# Side-chain substitutions in an antibody against an Aeromonas excisionase family protein

A surface that mixes hydrophobic side chains, charges and exposed backbone poses a chemical problem: a binder must cover the nonpolar parts while compensating the polar groups for the water they lose. This largely helical site on an excisionase family protein from Aeromonas is such a surface, and the binder is an antibody Fv. All structures and binding outcomes described here are computed rather than measured.

Target sequence: MHQKVVVMERPSWVLPRVLGEMFGYTEKAISEKRKKGQLIEGVHYKLAPDGKYVYHWRRYEDWLTGTKN

Starting design: VH: QVQLVESGGGVVQPGRSLRLSCASSGFDFSSSSMHWVRQPPGKGLEWVAFITSYLGLQYYSDSVKGRFTISRDNSKNTVYLQMNSLRAEDTALYYCARQSVDFYRDKLDFYWGQGTLVTVSS VL: EIVLTQSPSSLSASVQDRVTITCRASQVINGELAWFQQKPGKAPKLLIYAADDLQSGVPSRFRGSGSGTDFTLTISSLQPEDFATYYCQQSQKVPWTFGGGTKVDIK

Folding the sequences together gives this model.
Amino acid sequence: MHQKVVVMERPSWVLPRVLGEMFGYTEKAISEKRKKGQLIEGVHYKLAPDGKYVYHWRRYEDWLTGTKN
Amino acid sequence: QVQLVESGGGVVQPGRSLRLSCASSGFDFSSSSMHWVRQPPGKGLEWVAFITSYLGLQYYSDSVKGRFTISRDNSKNTVYLQMNSLRAEDTALYYCARQSVDFYRDKLDFYWGQGTLVTVSS
Amino acid sequence: EIVLTQSPSSLSASVQDRVTITCRASQVINGELAWFQQKPGKAPKLLIYAADDLQSGVPSRFRGSGSGTDFTLTISSLQPEDFATYYCQQSQKVPWTFGGGTKVDIK
């Protein structure tokens, strides 16, 4: 049995609102993190083909739970 | 109107277990992240546990990790705290708190219940 | 975990005084710092989020400022209803942590 199928797929990339509702920050807060270089394009976020930002929630969680910013 | 009502507190001996509940109404529970925060009598606030909206990711303070489990039931609008291997230092008023985010309006709030008292003593 | 050290632990002030409370973090916080007010027998109330954003319904005499490791809550003209304990709280890094609190008493 495949554990990925049994555990249920978790989306790797989520919309900014989903990330914000999960971890408690607003559009302004996440935008400031991008602008100040705290989040890295291609690692924590990317611009999807539809022109919207998406965030890698596990890599963001690693940044959030790490000892370095 | 947002309401959070904690229950399940009481007096227990060390090493025993309790399960706290936080029943909620007046908001979209499934999109809200939920917290347990405790306050020992006469002391400051201590964050205990956090469960995210959407994915249900669980996080704990070091003082309770491995002993406490946070969970949620979105069909009942309820968050739980299972407290095992209780110690005297776990004695506190336990608050449930809702993290409220209005992402595009740049608004954030915390809504708190009134707390349920847990006393761990021999 | 990030330790938040509030200073002072208590203070006495008169109505209309300017009150300043500091919160120092053991690690850099990138704006995820909140301030809560708690009165005896009551649940805490959010005053400031994101270091300097005023919560709806909170009087404009409350102001948050700071960045990095040093944050400040200022009450520009203390009112009778402001006598309470104030806590800073960080949500930069899990586990979330609170400061030890600052009790503001009437002089």

Numbering is sequential along each chain and follows no antibody scheme. Binder residues are labelled heavy or light, and each mutant is compared with the baseline, the best design up to that point.

## Heavy Tyr54Glu/Tyr104Thr

Heavy Tyr54, in CDR-H2, hydrogen-bonds to target Arg17 and Glu21 and rests against Val18, Glu21 and Met22. Heavy Tyr104, in CDR-H3, contacts target Arg17 and Glu27. Carrying both substitutions, the modelled complex appears far less stable than the baseline. No reliable pose emerges. Lost aromatic surface and repulsion between the new glutamate and target Glu21 are both plausible causes.

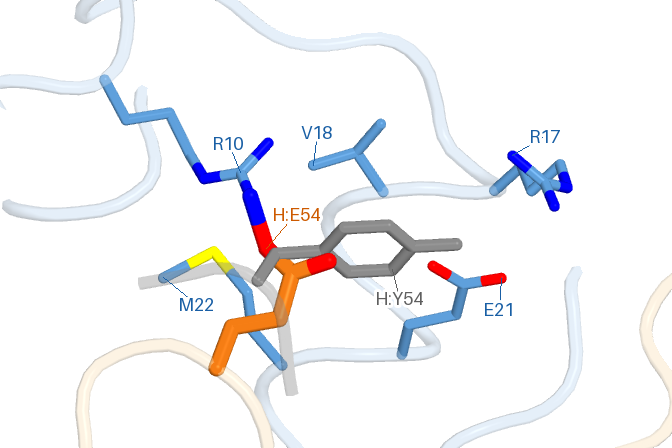
Heavy Tyr54Glu, with the old side chain in gray, the new one in orange, and target Arg10, Arg17, Val18, Glu21 and Met22 in blue. These views use one predicted model apiece and draw its polar contacts as dashes; the text counts only contacts that most of the models share.

## Heavy Tyr54Ile/Tyr59Gln

This mutant replaces heavy Tyr54, beside target Arg17 and Glu21, together with heavy Tyr59, a CDR-H2 residue that lies against target Phe23 and hydrogen-bonds to Glu61. It is predicted to rank far below the baseline. Its placement is uncertain. Isoleucine stays hydrophobic and glutamine can hydrogen-bond, but one or both positions may need tyrosine's combination of the two.

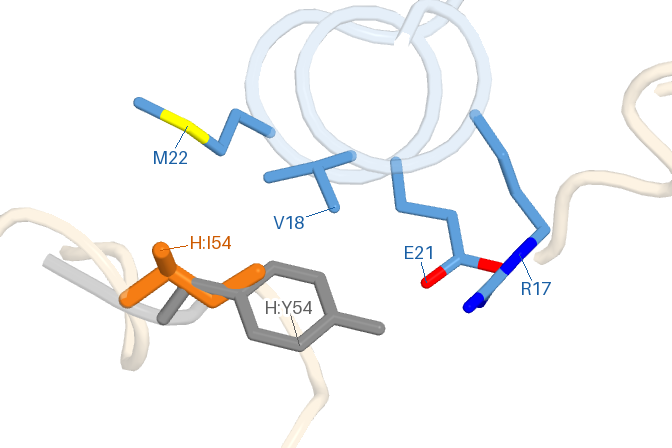
Heavy Tyr54Ile laid onto the baseline pose, with target Arg17, Val18, Glu21 and Met22.

## Heavy Ser33Phe

Heavy Ser33, in CDR-H1, hydrogen-bonds to the backbone of target Glu21 and Met22. Phenylalanine here sharply worsens predicted binding, and the model settles on no clear arrangement. The substitution removes the hydroxyl, and the ring may not fit these surroundings.

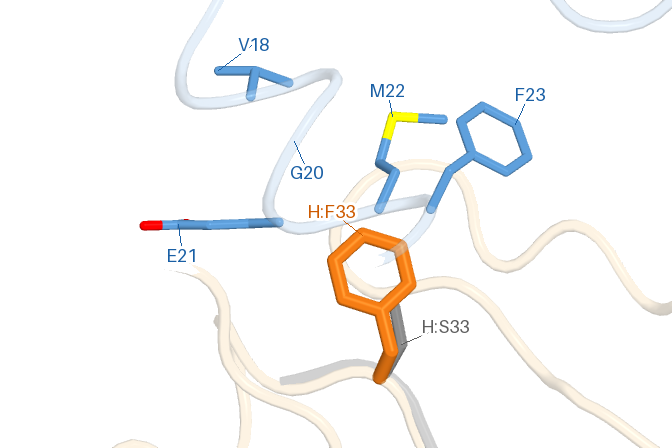
Heavy Ser33Phe superimposed on the baseline pose, near target Glu21, Met22 and Phe23.

## Heavy Ser31Met/Tyr54Thr

Heavy Ser31, in CDR-H1, only grazes target Glu21, whereas heavy Tyr54 both covers and hydrogen-bonds to it. Computed target engagement is greatly reduced, with no dependable structure to inspect. All three mutants lacking heavy Tyr54 fare poorly, which suggests that it matters in the starting design, although none changes it alone.

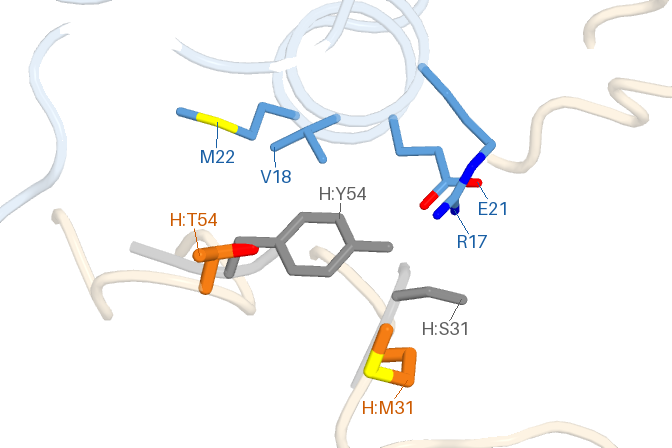
Heavy Ser31Met/Tyr54Thr laid onto the baseline pose, with target Arg17, Val18, Glu21 and Met22.

## Heavy Leu55Trp

Heavy Leu55, in CDR-H2, sits against target Met22 and Trp57. Predicted affinity with tryptophan turns out higher, and this mutant becomes the baseline. The indole keeps both contacts and reaches target Arg10, Pro11 and Val18, probably covering more of a largely hydrophobic patch. Elsewhere, heavy Gln99 and light Lys93 gain hydrogen bonds to the target backbone, while heavy Asp106 loses one to target Thr26.

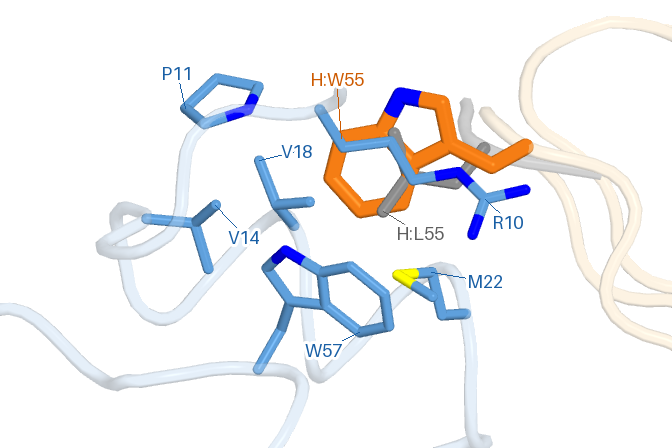
Heavy Leu55Trp among target Arg10, Pro11, Val18, Met22 and Trp57.

## Heavy Ser33Phe

With heavy Trp55 in place, phenylalanine again replaces the serine that bonds to the backbone of target Glu21 and Met22. The computed complex appears much less stable than the baseline. No pose is trustworthy, so the tryptophan alone does not seem to help accommodate this ring.

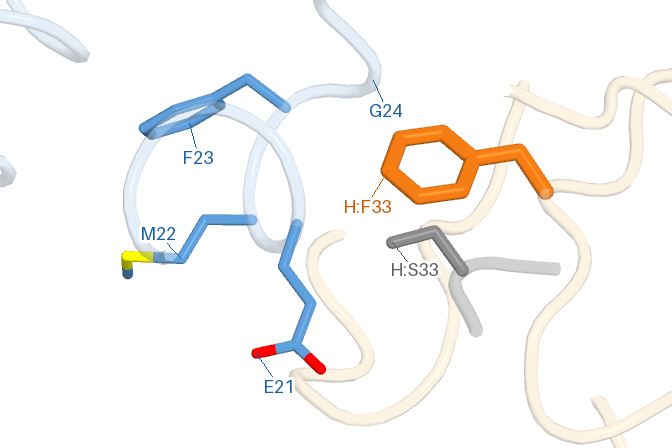
Heavy Ser33Phe beside target Glu21, Met22, Phe23 and Gly24.

## Heavy Thr52Ser/light Gln92His

Heavy Thr52, in CDR-H2, contacts target Met22 and Phe23, while light Gln92, in CDR-L3, merely brushes target Lys33, Trp63 and Leu64. The mutant is expected to rank above the baseline, and both substitutions are carried forward. Light His92 settles against target Trp63, whereas heavy Ser52 retains only a marginal contact with target Met22. Heavy Tyr54 also loses packing, and heavy Ser33 its bond to target Glu21. Contact between the histidine and tryptophan may outweigh these losses, but neither substitution is tested alone.

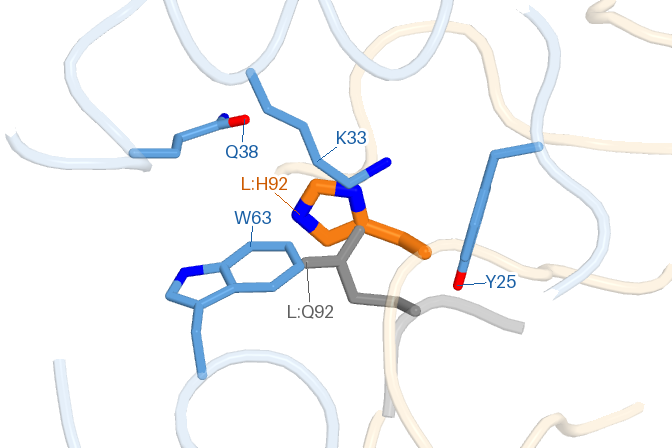
Light Gln92His with target Tyr25, Lys33, Gln38 and Trp63.

## Heavy Phe103Leu/Asp106Thr

In CDR-H3, heavy Phe103 nestles among target Pro16, Arg17, Gly20, Tyr25, Thr26, Glu27 and Ile30. Heavy Asp106 hydrogen-bonds to the backbone of target Glu27 and Lys28. Together, the substitutions severely worsen predicted binding and leave the pose unresolved. Leucine offers less surface, and threonine lacks the carboxylate that probably suits the backbone amides at the start of a target helix.

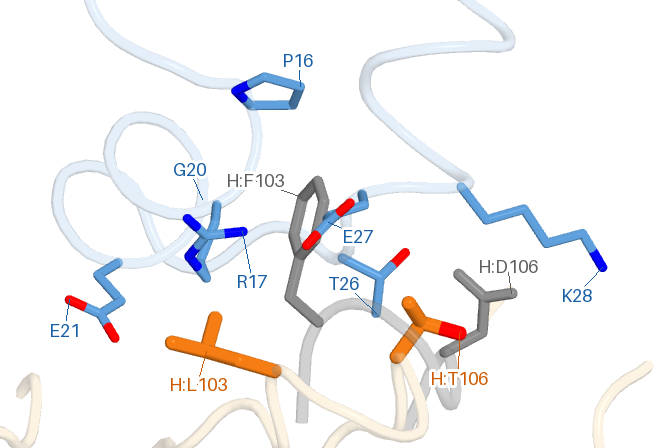
Heavy Phe103Leu/Asp106Thr near target Arg17, Gly20, Thr26, Glu27 and Lys28.

## Heavy Phe50Tyr

Heavy Phe50, in CDR-H2, lies against target Phe23. Adding a hydroxyl greatly reduces modelled target engagement. The tyrosine hydrogen-bonds to the backbone of target Met22 and Gly24 but gives up the Phe23 contact. The new bonds may not repay the cost of burying a polar group and disturbing aromatic packing.

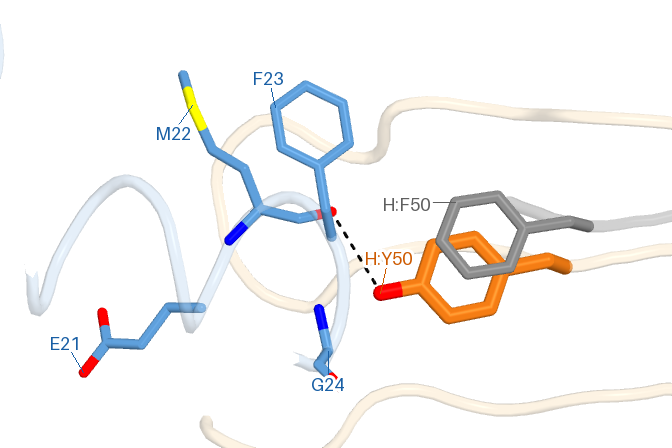
Heavy Phe50Tyr beside target Glu21, Met22, Phe23 and Gly24.

## Light Asn30Asp

Light Asn30, in CDR-L1, hydrogen-bonds to target Gln38. Predicted affinity with aspartate turns out about the same, and the baseline keeps asparagine. The aspartate still touches target Gln38 but trades the hydrogen bond for a salt bridge to Lys33. That lysine already pairs with light Glu32, so a second acid may add little.

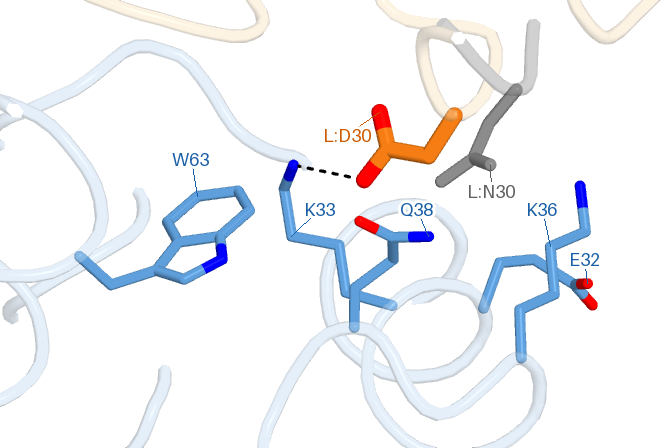
Light Asn30Asp with target Lys33, Lys36, Gln38 and Trp63.

## Heavy Ser52Lys/Tyr59Phe

Heavy Ser52 skims target Met22, while heavy Tyr59 contacts target Phe23, Glu61 and Thr65 and hydrogen-bonds to Glu61. With both replaced, the predicted complex appears far less stable than the baseline and has no well-defined geometry. A long, charged side chain beside a hydrophobic patch could be responsible, as could the missing tyrosine hydroxyl.

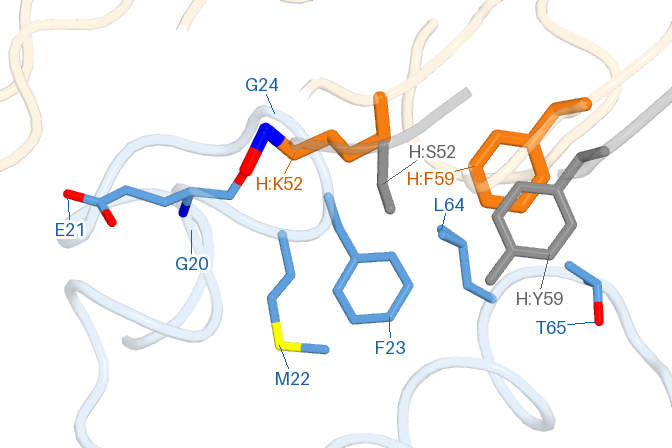
Heavy Ser52Lys/Tyr59Phe near target Met22, Phe23, Leu64 and Thr65.

## Heavy Phe103Leu

Here heavy Phe103, lodged between the target helices bearing Arg17 and Glu27, changes while heavy Asp106 stays. The mutant is predicted to rank far below the baseline and cannot be placed reliably. Leucine alone is thus enough for a large loss, perhaps because a branched side chain cannot reproduce the fit of a flat ring.

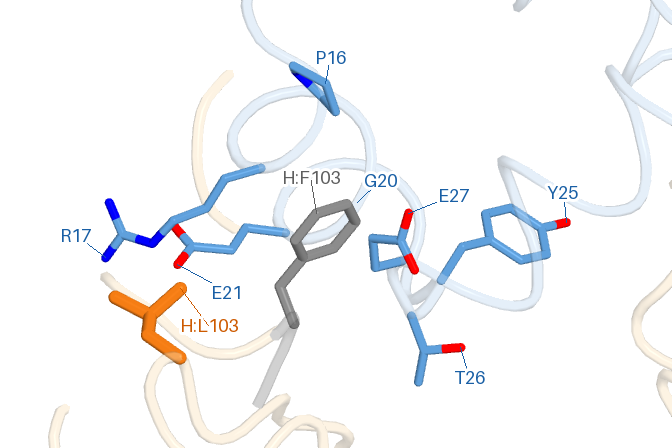
Heavy Phe103Leu superimposed on the baseline pose, among target Pro16, Arg17, Gly20, Tyr25 and Glu27.

## Heavy Phe103Trp

Tryptophan puts a larger aromatic group where heavy Phe103 meets target Arg17, Gly20 and their neighbours. It strongly worsens computed binding, and no credible pose results. Since both a smaller and a larger hydrophobic residue fare badly, this recess appears selective for shape.

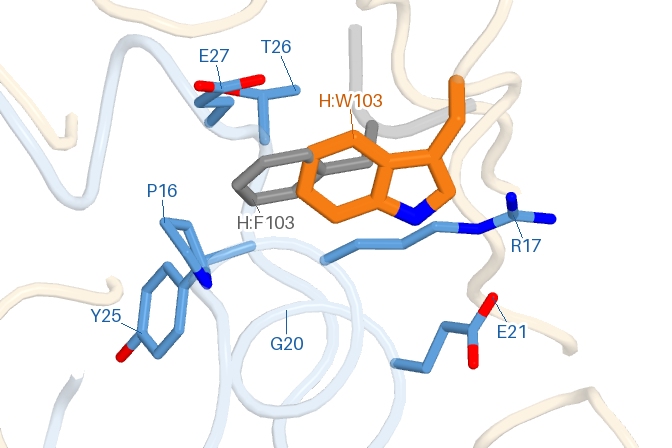
Heavy Phe103Trp among target Pro16, Arg17, Gly20, Tyr25 and Glu27.

## Heavy Tyr59Arg/light Glu32Asp

Heavy Tyr59 spans target Phe23, Glu61 and Thr65. Light Glu32, in CDR-L1, touches target Ala29 and forms a salt bridge with Lys33. Predicted engagement falls steeply, and the new contacts cannot be assigned. Arginine could in principle pair with target Glu61 but may sacrifice the ring's packing, while the shorter aspartate may struggle to reach target Lys33.

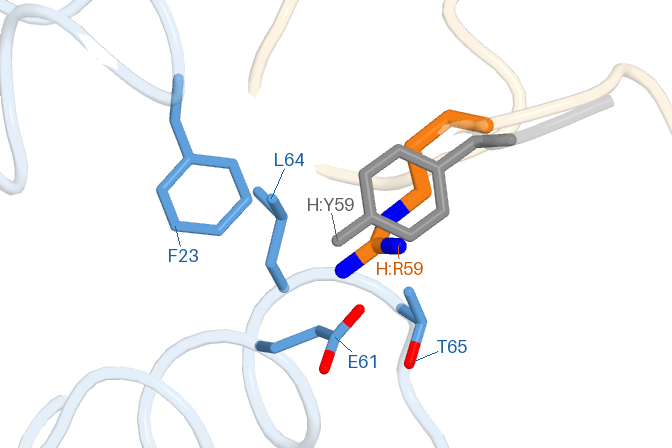
Heavy Tyr59Arg laid onto the baseline pose, with target Phe23, Glu61, Leu64 and Thr65.

## Light Ser91Met/His92Trp

In CDR-L3, light Ser91 hydrogen-bonds through its backbone to target Tyr25, and light His92 rests on target Trp63. Modelled affinity turns out much lower. Methionine keeps the backbone bond, and tryptophan contacts target Lys33 and Gln38 as well as Trp63. However, light Asn30 and light Lys93 lose their hydrogen bonds to target Gln38 and the Trp63 backbone, respectively. The added bulk may displace useful polar contacts.

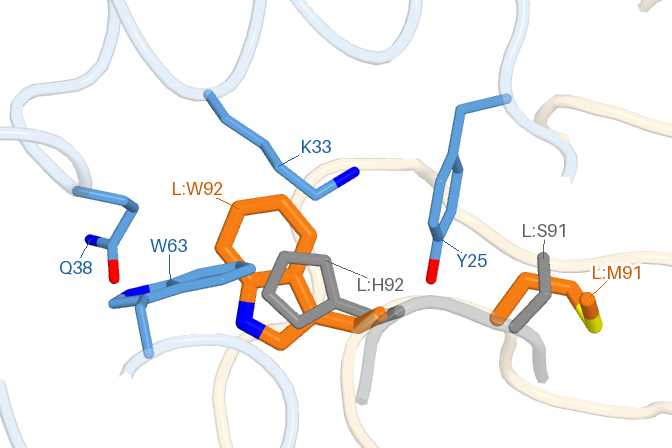
Light Ser91Met/His92Trp with target Tyr25, Lys33, Gln38 and Trp63.

## Heavy Gln99His

Heavy Gln99, in CDR-H3, lies against target Gly24 and hydrogen-bonds to its backbone. Carrying histidine, the modelled complex appears more stable, and this mutant becomes the baseline. The contacts are unchanged and do not explain the gain, although a less flexible side chain might form the same bond at a lower entropic cost.

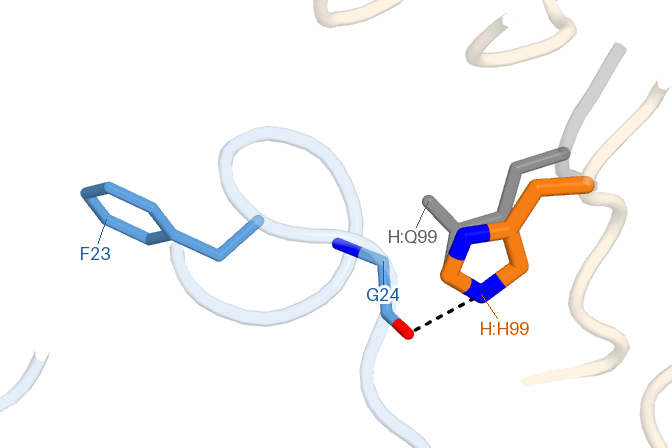
Heavy Gln99His beside target Phe23 and Gly24.

## Heavy Trp55Leu/His99Gln

Heavy Trp55 now covers target Val18 and Met22, and heavy His99 bonds to target Gly24. With both returned to their starting identities, the binder is expected to rank far below the baseline. It adopts no dependable pose. The loss agrees with the separate gains seen at these positions, though their shares in it are unknown.

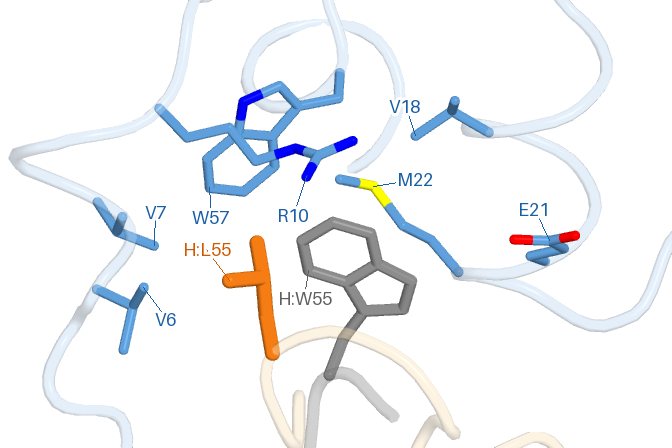
Heavy Trp55Leu near target Arg10, Val18, Met22 and Trp57.

## Heavy Ser33Phe/light Ser91Ile

In this baseline, heavy Ser33 makes only a glancing contact with target Glu21, and the backbone of light Ser91 bonds to target Tyr25. The pair of substitutions improves predicted binding and is retained. Heavy Phe33 lies across target Glu21, Met22, Phe23 and Gly24. Light Ile91 keeps its backbone bond, and the backbone of light His92 gains bonds to target Tyr25 and Lys33. In exchange, heavy Phe50 leaves target Phe23, heavy Ser53 loses its bond to target Glu21, and heavy Phe103 trades target Pro16 for Glu21.

Heavy Ser33Phe alone fares badly in two earlier baselines, so context appears decisive. The serine no longer has hydrogen bonds to lose, and the intervening substitutions or light Ile91 may help accommodate the ring. Neither member of the pair can be credited separately.

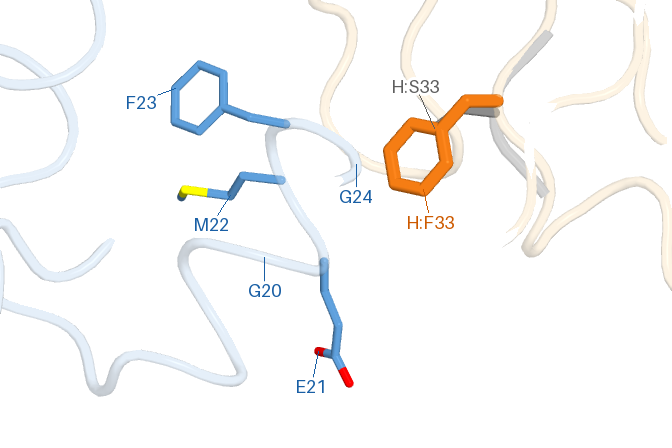
Heavy Ser33Phe with target Gly20, Glu21, Met22, Phe23 and Gly24.

## The resulting design

The best design combines heavy Ser33Phe/Thr52Ser/Leu55Trp/Gln99His with light Ser91Ile/Gln92His. It is predicted to bind far better than the starting design, and its interface is modelled with confidence.

Final design: VH: QVQLVESGGGVVQPGRSLRLSCASSGFDFSSSFMHWVRQPPGKGLEWVAFISSYWGLQYYSDSVKGRFTISRDNSKNTVYLQMNSLRAEDTALYYCARHSVDFYRDKLDFYWGQGTLVTVSS VL: EIVLTQSPSSLSASVQDRVTITCRASQVINGELAWFQQKPGKAPKLLIYAADDLQSGVPSRFRGSGSGTDFTLTISSLQPEDFATYYCQQIHKVPWTFGGGTKVDIK

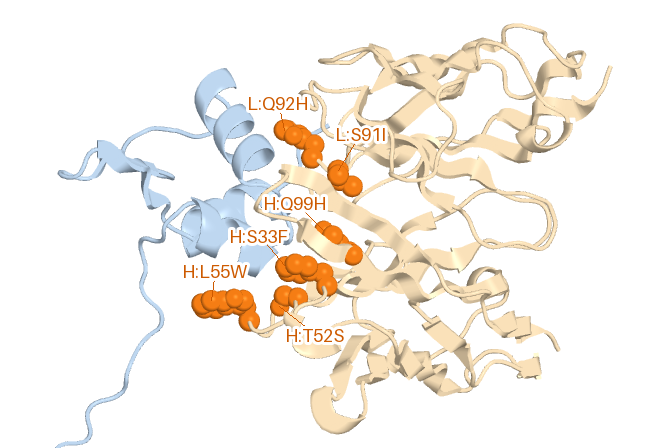
The whole final complex, with the target in pale blue, the binder in pale orange and side chains that differ from the start as orange spheres.

## What the target wants from a binder

The predictions favor aromatic and hydrophobic cover over target Val18, Met22 and Phe23, supplied by heavy Trp55, heavy Leu57 and, in a suitable background, heavy Phe33. Heavy position 103 prefers phenylalanine to leucine or tryptophan. Heavy Tyr59 combines packing with a hydrogen bond to target Glu61 and appears worth keeping, although it is only replaced in double mutants. The same caveat applies to heavy Tyr54, which is not among the final design's main contacts.

Around this core, the models favor closely fitted polar groups: heavy His99 at the backbone of target Gly24, heavy Asp106 at that of target Glu27 and Lys28, and light Glu32 opposite target Lys33. Light position 30 accepts asparagine or aspartate. Light His92 covers target Trp63, while light Ile91, His92 and Val94 hydrogen-bond through their backbones.

The predictions argue against a hydroxyl on heavy Phe50, the bulky light Met91/Trp92 pair and, less certainly, new charges at heavy positions 52, 54 and 59. They favor added contacts only when the surrounding interface can accommodate them, so a substitution rejected in one background can merit another test once its neighbours change.